User: The target is an HTH hxlR-type domain-containing protein from Bacillales.

Target sequence: MTHKKYHNPTEATLERIGGKWKTAILCLLAEQGAMRNGEILRTLSPVTQKMLTQQLKELEADGLILRTVFPEVPPKVVYELTDSGRSIRMVLDPLCEWGKRFVNTVNRDTRTGIE

Starting minibinder: MSKEKKIRIIDKFMKMPAIEMKVTKRKLRSGSRSREERRELAEDFSLLRRALISLARIKAAVEAQ

The predicted pose of the binder on its target:
Amino acid sequence: MTHKKYHNPTEATLERIGGKWKTAILCLLAEQGAMRNGEILRTLSPVTQKMLTQQLKELEADGLILRTVFPEVPPKVVYELTDSGRSIRMVLDPLCEWGKRFVNTVNRDTRTGIE
Amino acid sequence: MSKEKKIRIIDKFMKMPAIEMKVTKRKLRSGSRSREERRELAEDFSLLRRALISLARIKAAVEAQ
């Protein structure tokens, strides 16, 4: 039943990767303004929908982003920085260049010879 | 936003790059990496270090308010 070789190193790695994705998300919203879920997902490829959803939820819980659901069919979900999120924009600027490199690095590693 | 809350947020955002800089430094010291991988890791290290220096300056400015 249980097939486990290692778990704490994997969990620690996922927490670090989550922090990197949070940086990328905040920098993207600071540059682009309000964005739909699908736009964020496509721009930050290869982030998974599961990872993106988790990071957006945590950022919302921290009060840094606002999630708005528009009652269209199908519903449109839009994310943007809150006033608190905008107030830390100066903190984000030093991180944003690295965040872009992080996204580019993950794209290369997961594509492995795709051309 | 209060001074204390700003400092707490800055500290929170300093944690990930501080850890990642240590990880990157460790990777550079381990063997068996291509020249390209080393160059990319060195660039990452430089950016992370610069980001931490900038964040420390911003934190000090907030503390002095």

Reply: All structures and binding effects here are predictions rather than measurements, and they may be mistaken.

User: What happens with M to Y at position 16 and R to A at position 29 of the binder?

Reply: The modelled interaction stays about the same, so the starting design remains the current lead. In the binder's first helix, M16 rests against target G19, K20 and W98, and tyrosine keeps G19 and W98. Position 29 has no lasting contact either way. Binder E40 and L55 each lose a contact, at no evident net cost.

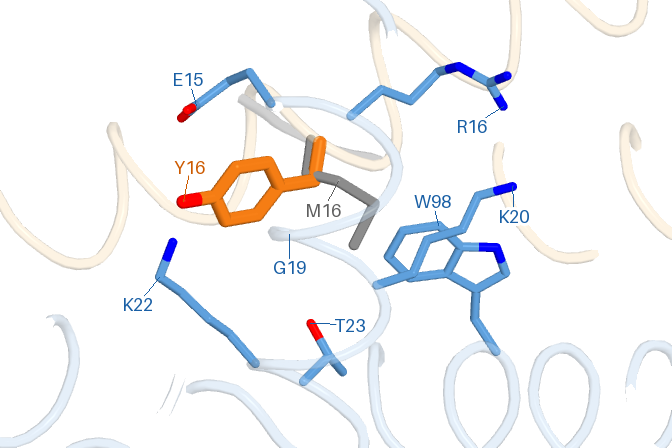
M to Y at position 16 near target G19, K20 and W98, with the old side chain gray, the new one orange and target residues blue. The close-ups each come from a single predicted structure, whose polar contacts are dashed; some don't hold up in repeat predictions, and the text doesn't count them.

User: And F to L at position 13 with E to S at position 40?

Reply: This variant is expected to be a weaker binder. Binder F13 lies among target L26, L64 and L95, while E40 makes a backbone hydrogen bond to target R101 and a salt bridge with R108. The variant cannot be placed reliably, but a smaller hydrophobic group and a missing charge could both matter.

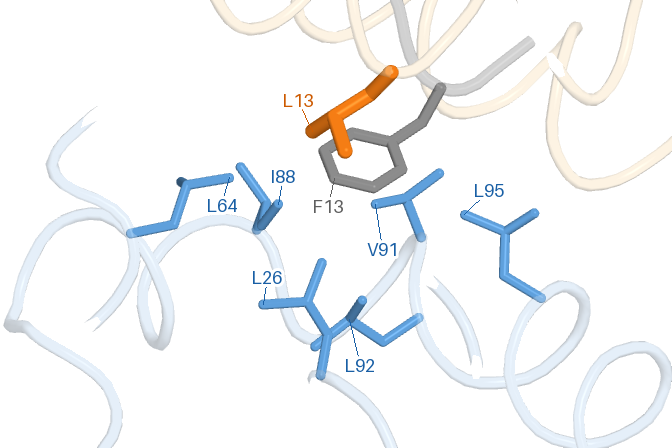
F to L at position 13, with target L26, L64 and L95.

User: What about E to P at position 20 and L to F at position 47?

Reply: The modelled interaction gets much weaker, with no dependable bound structure. Binder E20 forms salt bridges with target R16 and K20, and L47 touches target E97, W98 and R101. Proline removes the charge and may kink the helix, though its effect cannot be separated from the phenylalanine's.

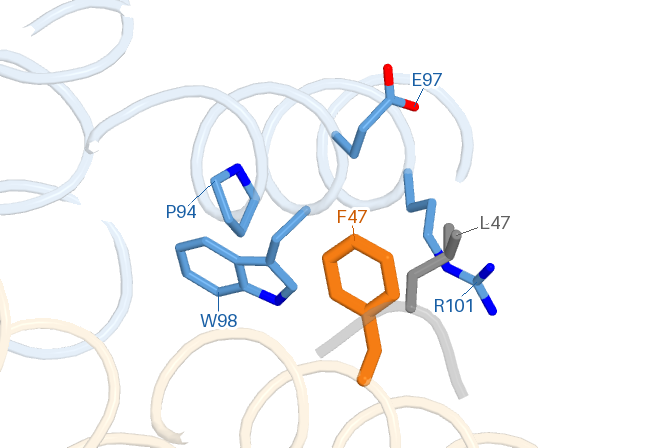
L to F at position 47, with target E97, W98 and R101.

User: How do K to F at position 5 and I to K at position 10 fare?

Reply: The pair is predicted to be very harmful. Binder K5 has no steady partner, whereas I10 sits against target V91. Lysine there would bring a charge to a nonpolar contact, a plausible penalty, although the variant's placement is uncertain.

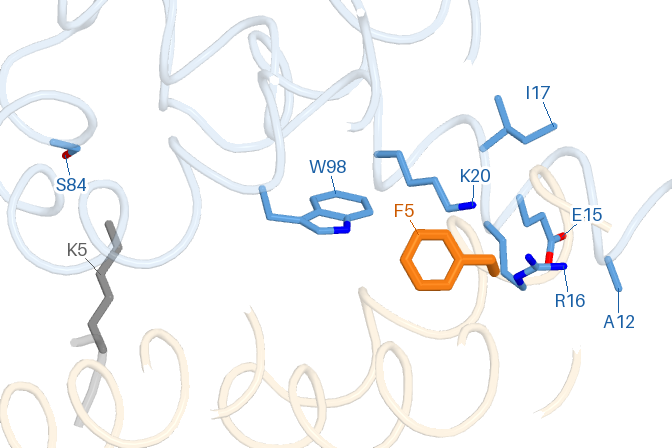
K to F at position 5, overlaid on the earlier design's pose, with target residues including R16, S84 and W98.

User: What does L to F at position 47 do alongside L to Y at position 48?

Reply: The modelled interaction gets weaker. Both leucines, on the binder's second helix, touch target W98. Two rings may crowd that tryptophan, but there is no trustworthy structure to confirm it.

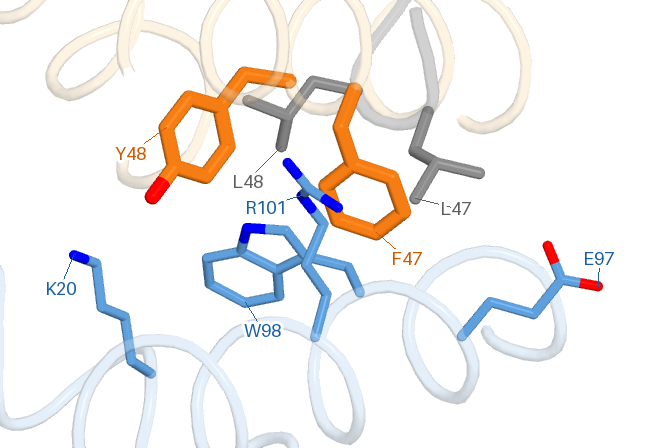
L to F at position 47 and L to Y at position 48, with target E97, W98 and R101.

User: And K to Y at position 6 with M to I at position 16?

Reply: This variant is expected to be a stronger binder and becomes the current lead. Binder K6 has no stable contact, but tyrosine reaches target S87 and I88. Binder I16 keeps target G19 and W98 while letting go of K20. The ring's added packing is a likely source of the gain, though neither substitution is tested alone.

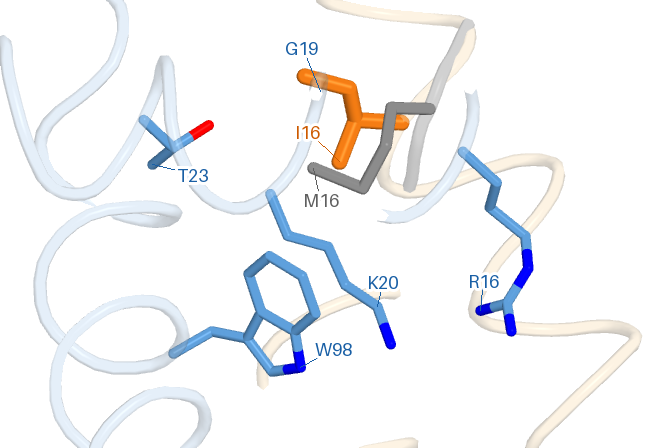
M to I at position 16, with target G19, K20 and W98.

User: What about Y to Q at position 6 and L to V at position 48?

Reply: Together they are predicted to be harmful. Glutamine gives up the tyrosine's contacts with target S87 and I88. The shorter V48 still reaches target W98, but binder D44 no longer does. Thinner packing at both places could explain the decline.

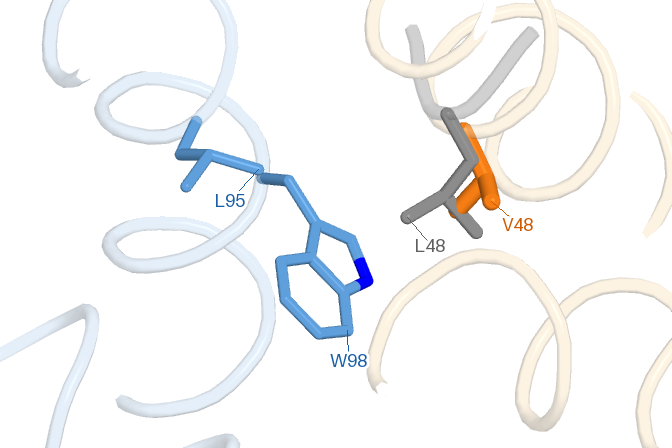
L to V at position 48, with target L95 and W98.

User: How about E to W at position 43 and L to Y at position 47?

Reply: The modelled interaction gets weaker. Binder W43 still touches target R101 but cannot keep the glutamate's salt bridge. Position 47 retains target E97 and trades W98 for R101. Binder L55 also loses target L92, and a new hydrogen bond from binder Y6 apparently fails to compensate.

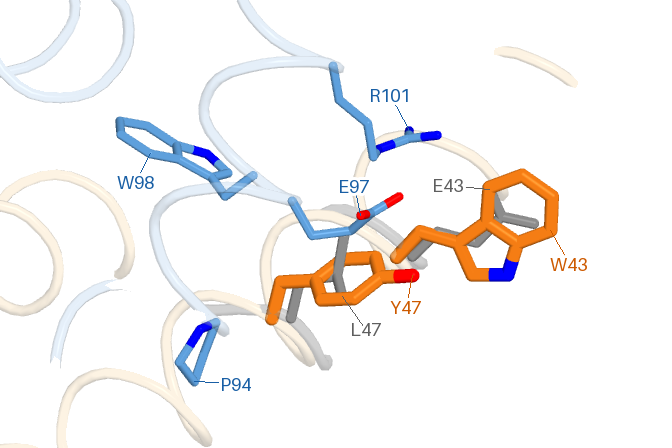
E to W at position 43 and L to Y at position 47, with target E97, W98 and R101.

User: What follows from Y to T at position 6 and F to R at position 13?

Reply: A far weaker binder is expected, and its position on the target is unresolved. In the current lead, F13 nestles among target K22, L26, L64, I88 and L92. Burying arginine in that largely hydrophobic pocket is probably costly, and threonine lacks the tyrosine's reach.

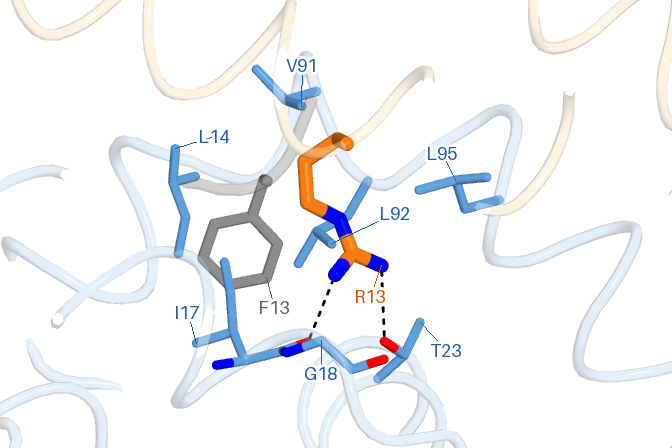
F to R at position 13, with target T23, L92 and L95.

User: And Y to F at position 6 with A to W at position 51?

Reply: This combination is predicted to be very harmful. Binder A51 fits against target P94 and L95, where tryptophan may simply lack room. Phenylalanine removes only the hydroxyl from the ring beside target S87 and I88, so it seems the milder change. No reliable structure settles the question.

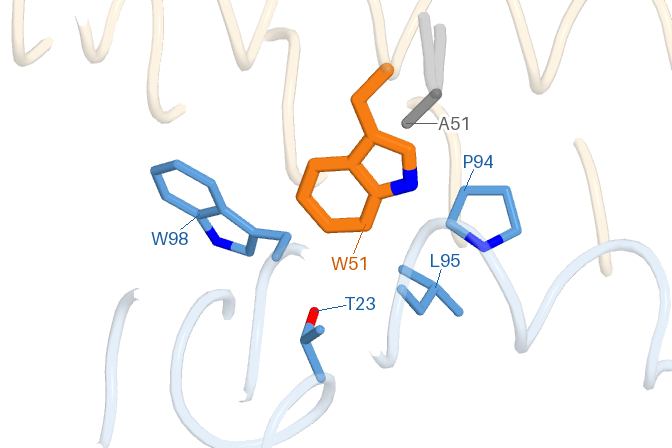
A to W at position 51, with target P94, L95 and W98.

User: What if Y to F at position 6 comes with E to R at position 20?

Reply: The modelled interaction gets much weaker, and no clear binding arrangement emerges. Arginine puts a positive charge where binder E20 pairs with target R16 and K20, suggesting repulsion. Since this variant and the previous one share F6, a cost from the missing hydroxyl remains possible.

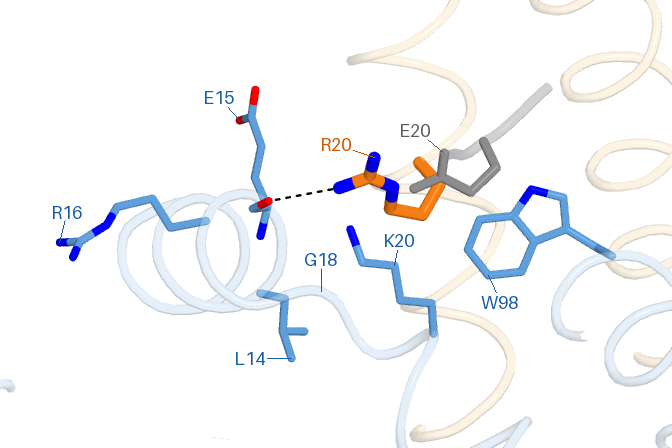
E to R at position 20, with target R16, K20 and W98.

User: What about M to P at position 1 and E to Q at position 20?

Reply: This variant is expected to be a weaker binder. Glutamine stays against target W98 but loses the salt bridges to R16 and K20. Its size is close to glutamate's, which points to the charge as important. However, proline also loosens the binder's N-terminal contact with target S84, and binder V23 slips off target R16.

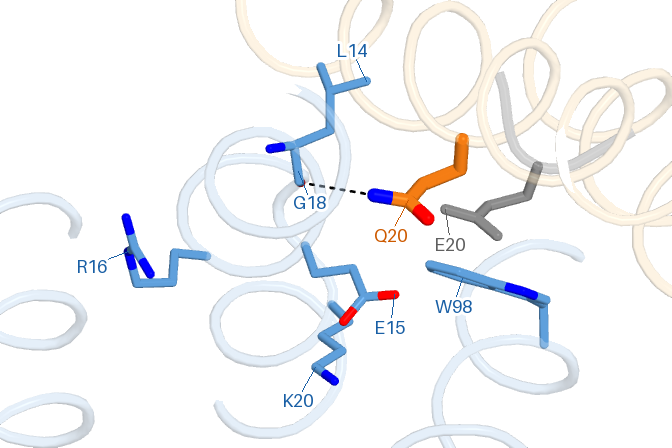
E to Q at position 20, with target R16, K20 and W98.

User: How do I to F at position 16 and L to Y at position 47 fare?

Reply: They are predicted to be harmless but bring no gain, so the current lead stands. Binder F16 adds target R16, K20 and L95 to its neighbours, and Y47 adds target R101 while keeping E97 and W98. Possibly offsetting this, binder K27 approaches the similarly charged target R16, and binder E40 loses its backbone hydrogen bond.

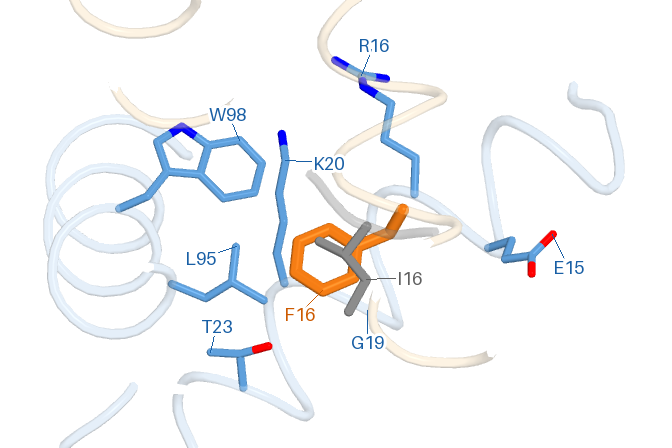
I to F at position 16, with target R16, G19, K20, L95 and W98.

User: And L to W at position 47 with R to V at position 50?

Reply: The modelled interaction gets weaker. Binder W47 touches target E97 and R101 but misses W98, which leucine reaches. Valine drops the arginine's glancing contact with target P94. Losing target W98 may be the larger cost, since the earlier Y47 variant that loses it also declines.

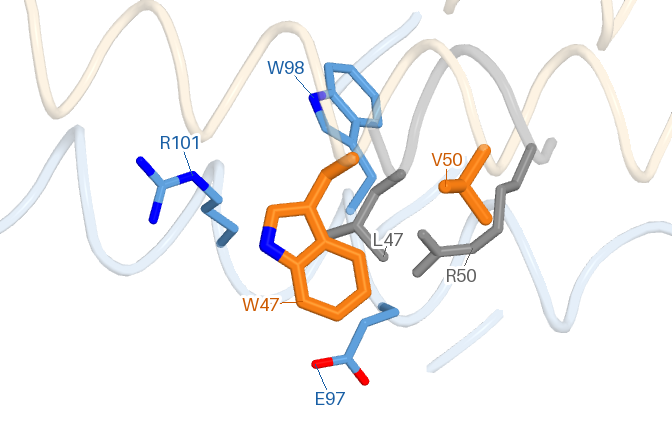
L to W at position 47 and R to V at position 50, with target E97, W98 and R101.

User: What happens with I to P at position 9 and I to V at position 10?

Reply: A much weaker binder is expected. Binder I9 lies against target L64 and I88, while I10 only grazes I88. Proline probably disrupts the first helix close to binder F13, though the variant yields no convincing complex to inspect.

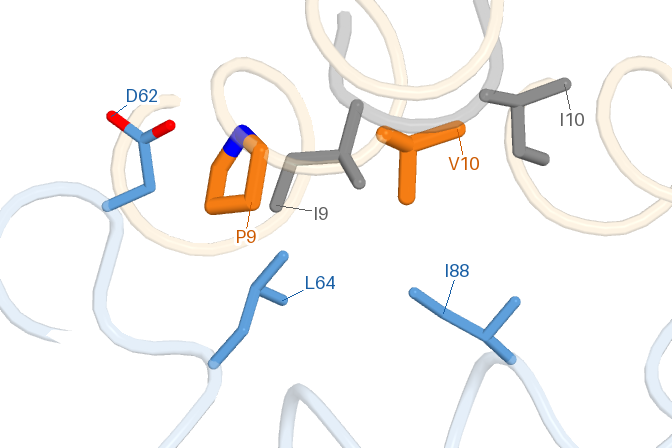
I to P at position 9 and I to V at position 10, with target D62, L64 and I88.

User: What about F to W at position 13 and I to F at position 58?

Reply: The modelled interaction gets stronger, and both substitutions join the current lead. Binder W13 keeps target K22, L26, L64 and L92, gives up I88, and gains T23 and L95. Binder F58 extends the isoleucine's contact with target V91 to S87 and I88. The larger aromatic groups seem to fill this hydrophobic surface better, even though binder I9 and A51 each lose a contact.

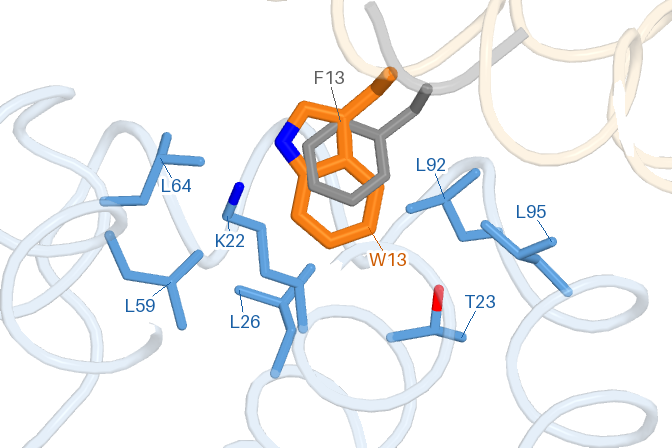
F to W at position 13, with target K22, T23, L26, L64, L92 and L95.

User: And I to V at position 9 with E to I at position 43?

Reply: The pair is predicted to be helpful, making this the current lead. Binder V9 keeps target D62 and L64, while I43 replaces a salt bridge to target R101 with packing. Binder K5 now touches target D62, and binder K5 and Y6 gain hydrogen bonds to the backbones of target A61 and I88, respectively. The smaller valine may let the helix settle closer, but other contacts disappear and the cause remains unclear.

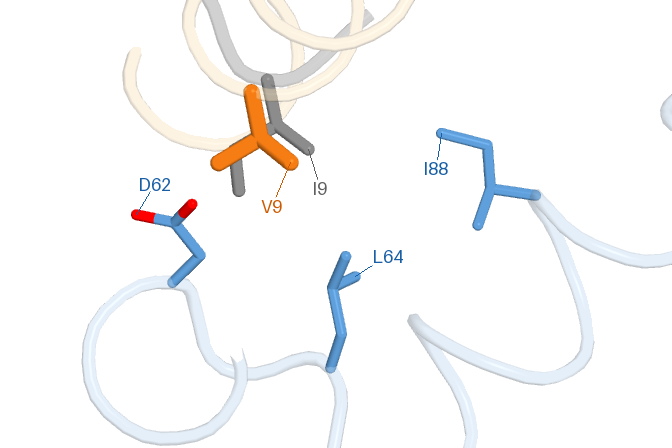
I to V at position 9, with target D62, L64 and I88.

User: How about I to Y at position 16 and A to G at position 51?

Reply: The modelled interaction gets weaker. Binder Y16 keeps target G19 but exchanges W98 for K22. Glycine retains little of the alanine's contact with target L95 and may loosen the helix, and binder W13 loses L95 too. Tyrosine at 16 is tolerated in the first variant, so glycine or the changed surroundings may be responsible.

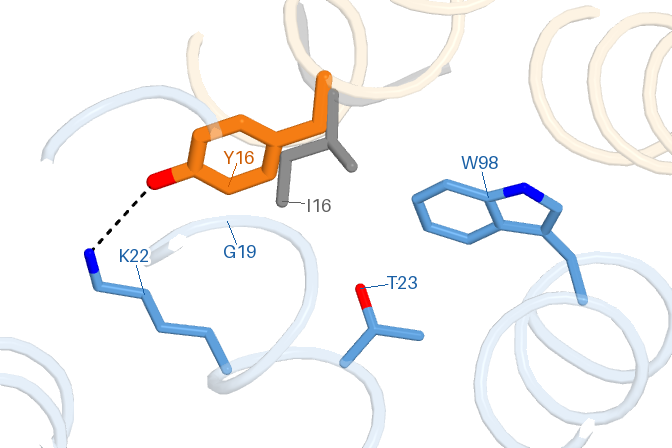
I to Y at position 16, with target G19, K22 and W98.

User: Which design comes out best overall?

Reply: The current lead, carrying Y6, V9, W13, I16, I43 and F58, is expected to be a far stronger binder than the start, and its interface is predicted with confidence.

Final sequence: MSKEKYIRVIDKWMKIPAIEMKVTKRKLRSGSRSREERRELAIDFSLLRRALISLARFKAAVEAQ

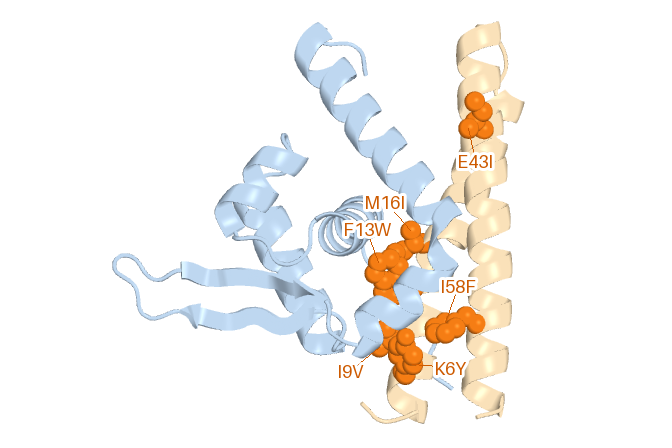
The whole final complex, with the target pale blue, the binder pale orange and side chains that differ from the start as orange spheres.

User: What does this target want from a binder?

Reply: On the binder's first helix, the predictions favor a large aromatic residue at 13, in the pocket lined by target L26, L64, L92 and L95, and a negative charge at 20, facing target R16 and K20. Tyrosine at 6 offers packing and hydrogen bonds, while valine at 9 and isoleucine at 16 provide compact hydrophobic contacts.

On the second helix, they favor leucines at 47 and 48 against target W98, alanine at 51 against target L95, and phenylalanine at 58 beside target I88 and V91. Isoleucine at 43 can meet target R101, with binder E40 and D44 supplying the salt bridges.

Because the substitutions come in pairs, each individual preference is an inference. With that limit, the predictions argue against proline at helical positions 9 and 20, positive charge at 10, 13 or 20, tryptophan or glycine at 51, and bulky replacements that give up contact with target W98.